Shaping a nanobody against a bacterial DUF488 protein

The target is a bacterial DUF488 domain-containing protein, possibly one domain of a longer chain. Its binding site is a loop with a hydrophobic stretch, flanked by helices bearing lysines and arginines.

Target sequence: MKKYQLFTVGYEGRQIDEFISYLKQFNVDKLIDIREIPLSRKRGFSKTSLRIRLEQENIEYIHIKALGSPSSIRNQLRFDWNYDNFFKSYDEHLSNNMNSVKEVLDILSKGNTCIMCFERSHEKCHRNVVADKIKEYDGNGLQIRHI

Starting nanobody: AVQLQASGGGFVQPGGSLRLSCAASGFTISTYYMGWFRQAPGKEREFVSAIDGDDGDTYYADSVKGRFTISRDNSKNTVYLQMNSLRAEDTATYYCARITEGEGDSLYRPRDYDVWGQGTQVTVSS

Modelled complex:
């Protein structure tokens, strides 16, 4: 019986080969990149490089820019280190982009899906808010699994 | 030799339109982010717009959103900036640029771009 679940992951502290092996360990079919700007100085994690490596392993790469945290609220966080305000501001942004939340559920209906951002811990990443909003919007017992 | 050649600037009245072109040589734009920046006299170079050459995904400064459209034609290895509803504050030298590597907000920062074209002047005045 298939579990009804959504995975989340961060690539902080992982090399590209390790990251891909990790996704395969959980049978991830689809990776959703929720970075506003999918650029990284870490080898393999900029959009084009990451997509190529994932597709070589039969993992679909999807970038949903609207689920990224806007640079304005990231800059405010860097200034004041106030995560409560960051998450409040991001929740407001997400409420204005609910079509993108719906898109994640559509993708999830077609395969084992993981959303990705940078931070190793979901507790300091906007992916936590995304996952919670998807679960709330779905309302059908979706299990969130932070890997 | 990796080069960017910006063109299409000129004089236009407020409310008018211009289309800028940025022709690339020595590399293929389809694998890079390409950006437009502008610099008014006495001011720092500021972000206008960027496009992912691969899939065409676009980014805009708030000040130009809804008025400017960035696009690319990979067969001509060229990036365009369609500028509509021009205002006096859009007067500047416009530069195109390529970013190869970056982190997060590097897309918005001129100093993170590694190849620059010559500027093309846009003047909006009555």
């Amino acid at each position: 019986m298939k579990k009804y679940q959504l995975f989340t992951v961060g690539y902080e502290g992982r090399q590209i080969d390790e990251f891909i092996s990790y996704l395969k360990q959980f049978n991830v079919d689809k990776l959703i990149d929720i970075r506003e700007i999918p650029l990284s100085r870490k080898r393999g994690f900029s959009k084009t490089s990451l997509r190529i490596r994932l597709e070589q392993e039969n993992i679909e790469y999807i970038h949903i820019k609207a689920l990224g945290s806007p640079s304005s609220i990231r800059n405010q966080l860097r200034f004041d280190w106030n995560y409560d305000n960051f998450f409040k501001s991001y929740d407001e942004h997400l409420s204005n982009n609910m079509n993108s939340v719906k898109e994640v559920l559509d993708i999830l209906s077609k395969g084992n899906t993981c959303i990705m951002c940078f931070e190793r811990s979901h507790e300091k990443c906007h992916r936590n808010v995304v996952a919670d909003k998807i679960k709330e919007y779905d309302g059908n017992g979706l299990q969130i699994r932070h890997i | 030799a990796v080069q960017l050649q910006a063109s299409g600037g000129g004089f236009v009245q407020p409310g008018g339109s211009l289309r800028l072109s940025c022709a690339a040589s020595g590399f293929t734009i389809s694998t890079y982010y390409m950006g437009w920046f502008r610099q008014a006299p006495g001011k720092e170079r500021e972000f206008v717009s960027a496009i992912d050459g691969d899939d065409g995904d676009t980014y805009y400064a708030d000040s130009v959103k809804g008025r400017f459209t960035i696009s690319r034609d990979n067969s001509k290895n060229t990036v365009y900036l369609q500028m509509n509803s021009l205002r006096a504050e859009d007067t500047a030298t416009y530069y195109c640029a390529r970013i190869t590597e970056g982190e997060g907000d590097s897309l918005y920062r001129p100093r993170d771009y590694d190849v620059w074209g010559q500027g093309t002047q846009v003047t909006v005045s009555s």

Residues are numbered sequentially along each chain, not by an antibody scheme. The target loop runs from Glu36 to Arg41, and the nanobody meets the site with its three binding loops, CDR1, CDR2 and CDR3. Every structure and outcome here comes from computation, not from laboratory measurement. Each variant makes substitutions in the current lead, which at first is the starting nanobody.

What happens on changing Asp57 to Pro in CDR2?

Prediction: A large loss. Asp57 forms a salt bridge with target Lys65, whereas the variant cannot be placed reliably on the target. Proline removes the charge and restricts the backbone, and either could be responsible.

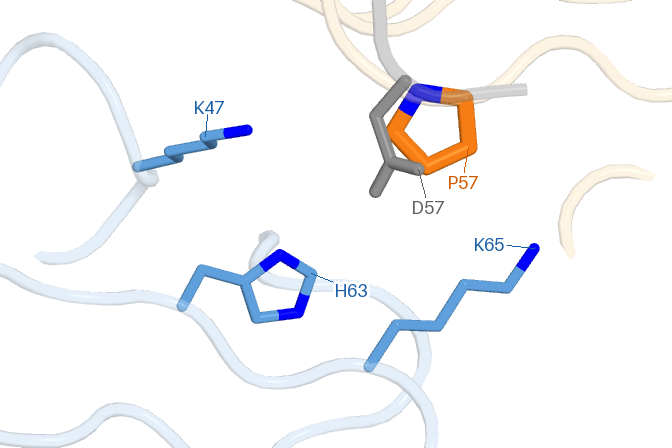
Asp57 to Pro near target Lys47, His63 and Lys65, with the old side chain gray, the new one orange and target residues blue. Each close-up shows one of several predicted models, with close polar atoms joined by dashes; the text follows the consensus of the predictions, so the two can differ.

What does shortening Glu103 to Asp do in CDR3?

Prediction: The modelled interface deteriorates. Glu103 lies against target Ser40 and Arg41 and hydrogen bonds to the Arg41 backbone, while Asp103 only grazes the loop. Binder Gly104 gains a bond to target Arg74, but the lost reach seems to matter more.

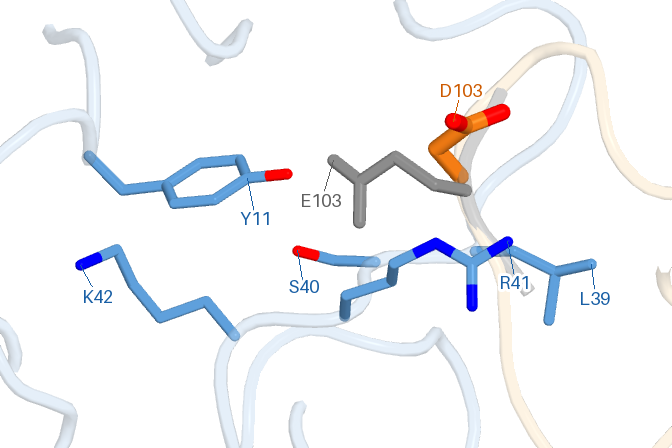
Glu103 to Asp beside target Leu39, Ser40 and Arg41.

How do Tyr59 to Glu in CDR2 and Gly102 to Glu in CDR3 fare together?

Prediction: They are very harmful, leaving no dependable binding arrangement. Tyr59 touches target Lys65 and bonds to the Glu36 backbone, while Gly102 pairs its backbone with target Ser40 and Arg41. Losing the ring or crowding that pairing could explain the result.

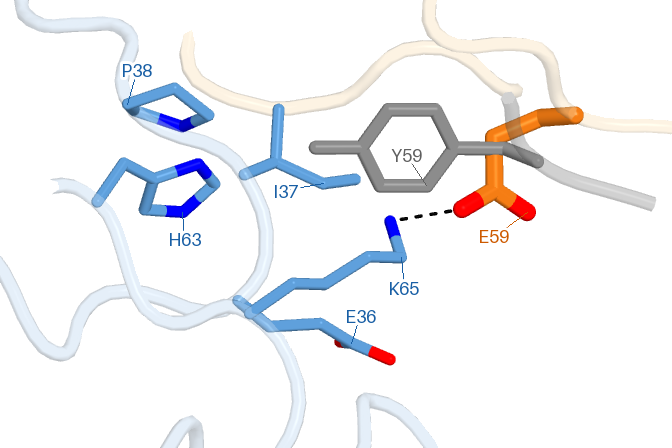
Tyr59 to Glu with target Glu36, Ile37, Pro38 and Lys65.

What follows from Tyr33 to Asn in CDR1?

Prediction: The modelled interface deteriorates sharply. Asn33 still touches target Leu39, as tyrosine does, but the nanobody shifts. Despite new hydrogen bonds, its Asp52 and Asp55 lose their salt bridges to target Lys47, and Asp54 loses its bridge to target Arg51. The ring may help position CDR2.

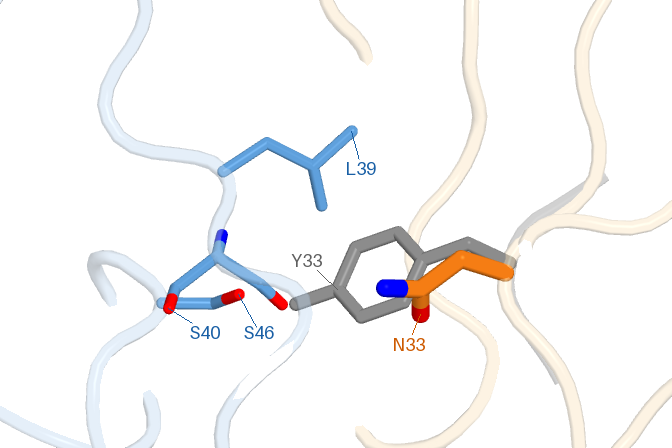
Tyr33 to Asn near target Leu39, Ser40 and Ser46.

What if Glu103 to Asp is paired with Tyr108 to Phe in CDR3?

Prediction: A loss. Asp103 again makes only glancing contact. Phe108 keeps tyrosine's packing against target Ile37 and Ser71 but lacks the hydroxyl that bonds to Glu36. Since Asp103 is harmful alone, the cost of removing that hydroxyl is unclear.

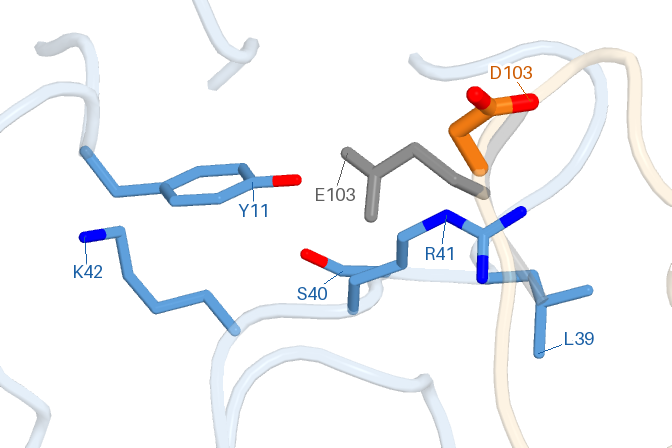
Glu103 to Asp with target Leu39, Ser40 and Arg41.

And Glu103 to Asp with Arg109 to Pro, also in CDR3?

Prediction: This pair is harmful too. Asp103 now forms a salt bridge with target Arg41, but still lacks the bond to its backbone. Neither residue at 109 holds a steady contact. Elsewhere, binder Asp57 loses its bridge to target Lys65, and Tyr108 its packing against target Ile37.

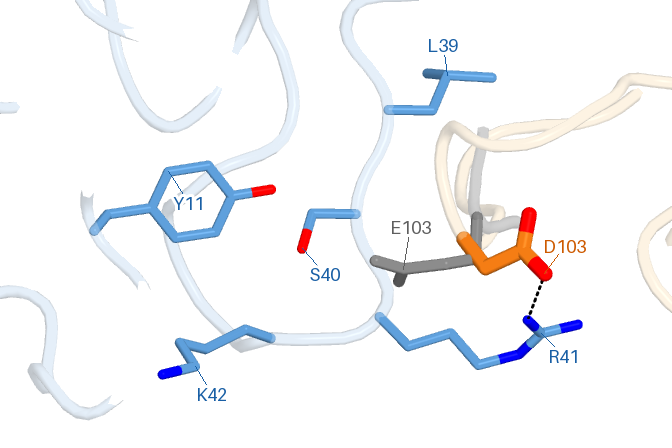
Glu103 to Asp near target Ser40, Arg41 and Lys42.

How does CDR2 respond to Asp52 to Glu plus Asp55 to Tyr?

Prediction: The loss is large, and no convincing complex emerges. In the current lead, both aspartates pair with target Lys47. Lengthening one and replacing the other with a neutral ring probably disrupts this acidic cluster, though their effects cannot be separated.

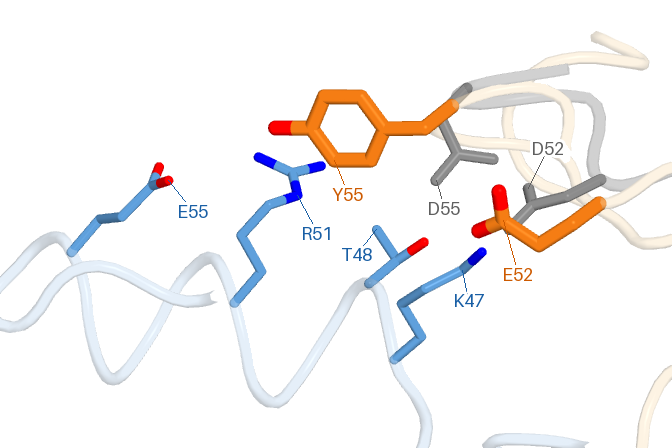
Asp52 to Glu and Asp55 to Tyr, overlaid near target Lys47, Thr48 and Arg51.

What comes of Tyr33 to Val in CDR1?

Prediction: It is harmful. Val33 touches target Leu39 and Arg41, but the nanobody shifts and CDR2 again loses its bridges to target Lys47 and Arg51. Hydrophobic valine may suit Leu39 better than asparagine does, yet neither seems bulky enough to replace the ring.

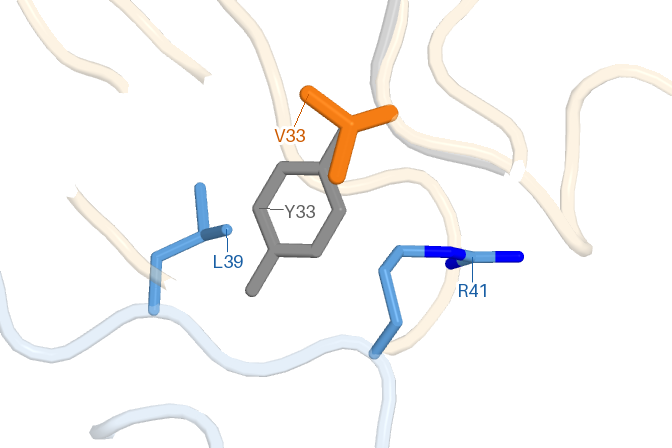
Tyr33 to Val beside target Leu39 and Arg41.

What about Asp52 to Phe in CDR2 with Asp112 to Ser in CDR3?

Prediction: The pair is harmless but brings no gain, so it is not kept. Phe52 rests against target Lys47 in place of a salt bridge, and Ser112 gives up the bridge to target Arg41. Neither bridge appears essential, perhaps partly because binder Asp55 still supplies a charge for Lys47.

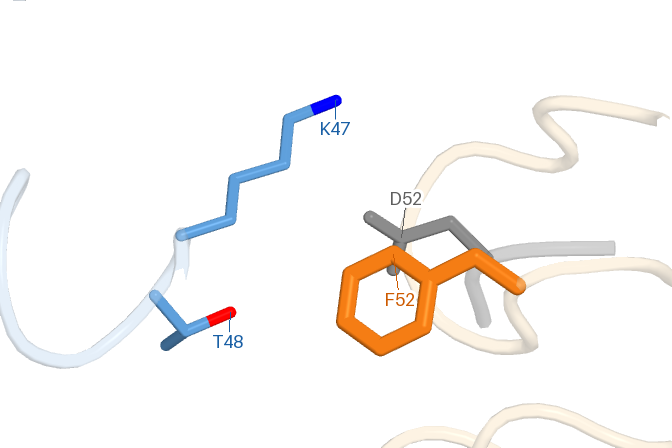
Asp52 to Phe beside target Lys47 and Thr48.

How does Tyr108 to Ile in CDR3 turn out?

Prediction: The modelled interface deteriorates badly, with no reliable placement. Tyr108 bonds to target Glu36 while covering Ile37 and Ser71. Branched isoleucine offers neither a hydroxyl nor a flat ring, suggesting that hydrophobicity alone is insufficient.

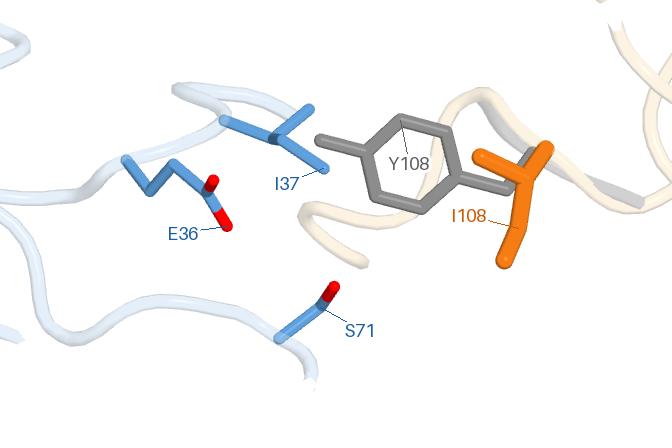
Tyr108 to Ile, overlaid near target Glu36, Ile37 and Ser71.

What is the effect of Arg109 to Lys in CDR3?

Prediction: Essentially none, and the current lead stays. Neither side chain holds a steady contact with the target, and the positive charge is preserved.

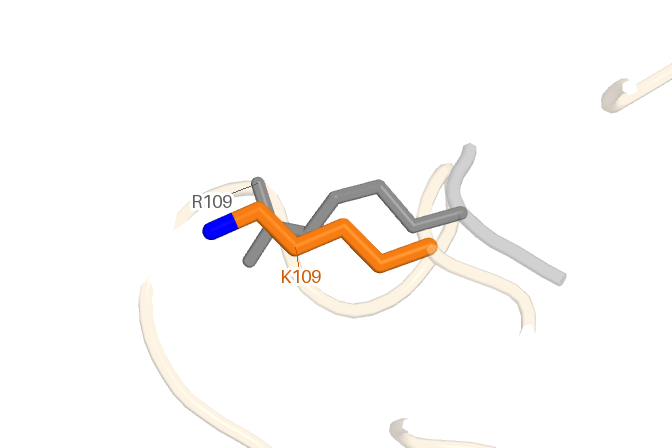
Arg109 to Lys, with no target residue near enough to draw.

What if CDR3 takes both Leu107 to Arg and Tyr108 to Asp?

Prediction: A large loss, with no trustworthy model of the complex. Both original residues pack against target Ile37, and Tyr108 bonds to target Glu36. Charges probably suit the hydrophobic patch poorly, and Asp108 may also repel Glu36.

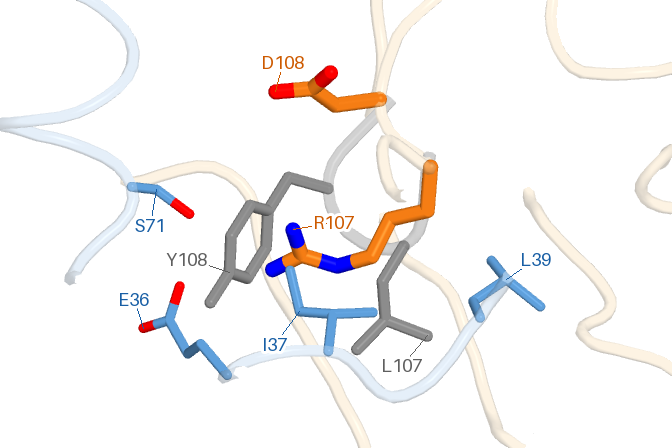
Leu107 to Arg and Tyr108 to Asp near target Glu36, Ile37, Leu39 and Ser71.

What does lengthening Asp112 to Glu do in CDR3?

Prediction: The substitution is harmless, but without a gain it is not carried forward. Glu112 makes the same salt bridge to target Arg41 as aspartate does. Binder Arg109 comes near target Arg78, another positive charge, at no evident net cost.

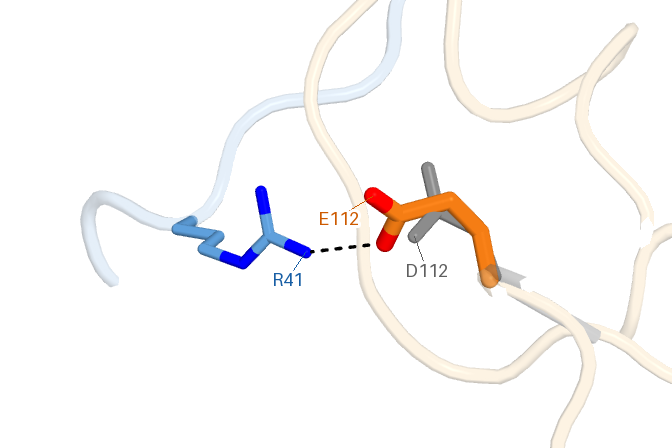
Asp112 to Glu beside target Arg41.

How do Tyr33 to Trp in CDR1 and Tyr59 to Trp in CDR2 fare together?

Prediction: The modelled interface improves, and this variant becomes the current lead. Trp33 keeps the contact with target Leu39, while Trp59 keeps those with target Lys65 and the Glu36 backbone. Both now also reach target Ile37 and Pro38. The broader rings plausibly cover more of this hydrophobic stretch, although neither can be credited alone.

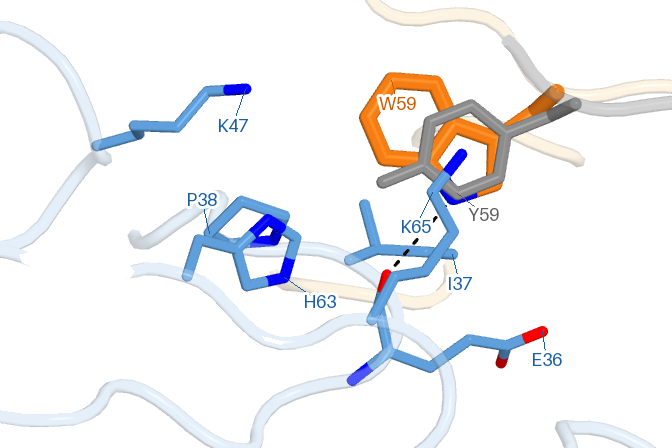
Tyr59 to Trp with target Glu36, Ile37, Pro38 and Lys65.

What happens on changing Gly104 to Ile in CDR3?

Prediction: A large loss. In the current lead, the backbone of Gly104 hydrogen bonds to the backbone of target Leu39. Ile104 loses that bond and leans against target Arg74 instead. Having no side chain probably lets glycine bring the two backbones together in a way that a bulky, branched residue cannot.

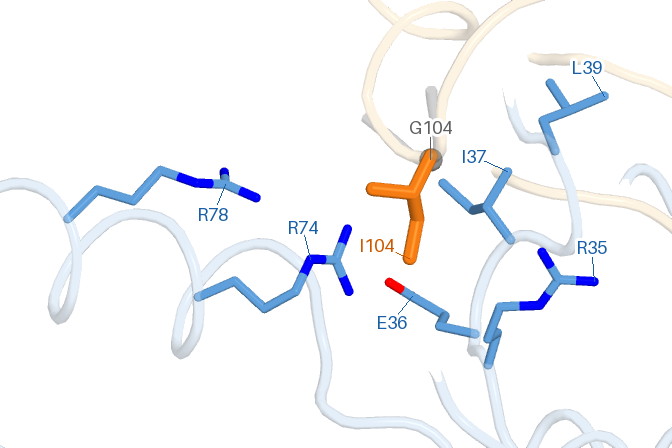
Gly104 to Ile near target Ile37, Leu39, Arg74 and Arg78.

What follows from Asp57 to Glu in CDR2?

Prediction: It is helpful, and Glu57 joins the two tryptophans in the current lead. Where Asp57 forms a salt bridge with target Lys65, Glu57 forms one with target Lys47 and both touches and hydrogen bonds to target His63. Binder Trp33 also gains contact with Lys47, and binder Leu107 with target Leu39. The extra carbon seems to let the same charge reach a more favorable set of partners.

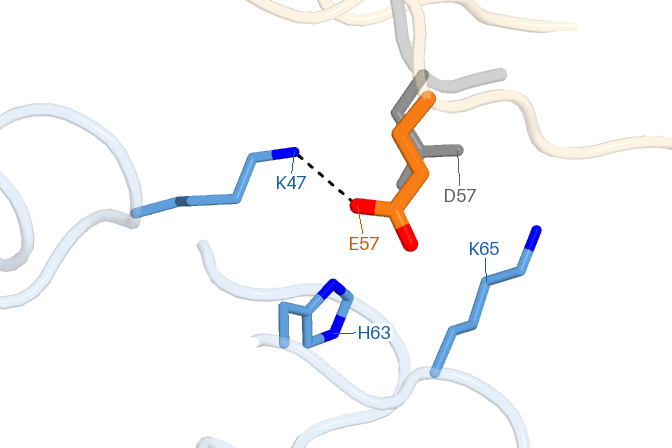
Asp57 to Glu near target Lys47, His63 and Lys65.

How does Gly102 to His in CDR3 turn out?

Prediction: The modelled interface deteriorates greatly, so the current lead stays. Gly102 pairs its backbone with those of target Ser40 and Arg41, whereas His102 only brushes target Arg43. Binder Glu101 picks up contacts with target Leu39 and Ser46, but binder Gly104 loses its bond to Leu39, and CDR2 gives up contacts with target Lys47 and Thr48. A large side chain here probably prevents the close backbone pairing, which would also fit the earlier variant containing Glu102.

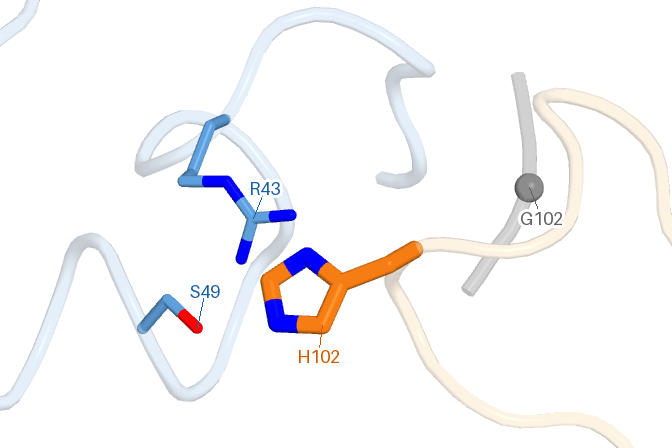
Gly102 to His, overlaid near target Arg43 and Ser49.

The best design overall carries Tyr33 to Trp, Asp57 to Glu and Tyr59 to Trp. It shows a large predicted gain over the starting nanobody, although confidence in its modelled interface is only moderate.

Final nanobody: AVQLQASGGGFVQPGGSLRLSCAASGFTISTYWMGWFRQAPGKEREFVSAIDGDDGETWYADSVKGRFTISRDNSKNTVYLQMNSLRAEDTATYYCARITEGEGDSLYRPRDYDVWGQGTQVTVSS

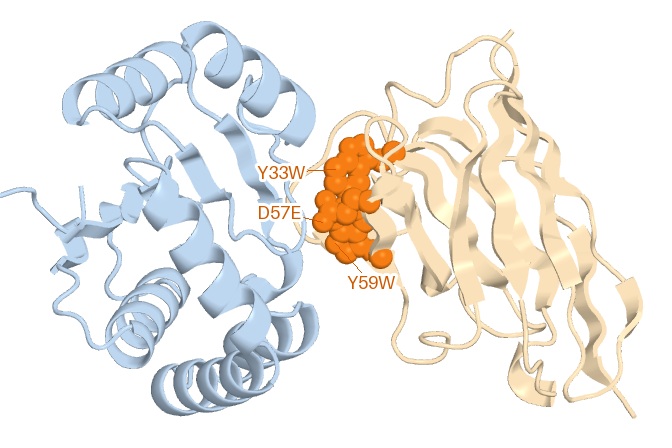
The whole final complex, with the target pale blue, the nanobody pale orange and the side chains that differ from the start as orange spheres.

Against this target, the predictions favor large aromatic side chains at binder positions 33 and 59, covering target Ile37, Pro38 and Leu39, with the tryptophan pair the best combination tried. Leu107 and Tyr108 add hydrophobic cover for the same stretch, and Tyr108 also bonds to target Glu36. The predictions also favor an acidic CDR2, with Asp54 facing target Arg51, Asp55 facing target Lys47 and the longer Glu57 reaching both Lys47 and His63. In CDR3, they favor glycines at 102 and 104 for backbone pairing with the target loop, and glutamate rather than aspartate between them.

Binder positions 109 and 112 appear tolerant of the substitutions tried, and position 52 accepts phenylalanine alongside Ser112. What the predictions suggest avoiding is a small side chain at 33, proline at 57, bulk at 102 or 104, loss of the ring at 108, and charges placed against the target's hydrophobic stretch.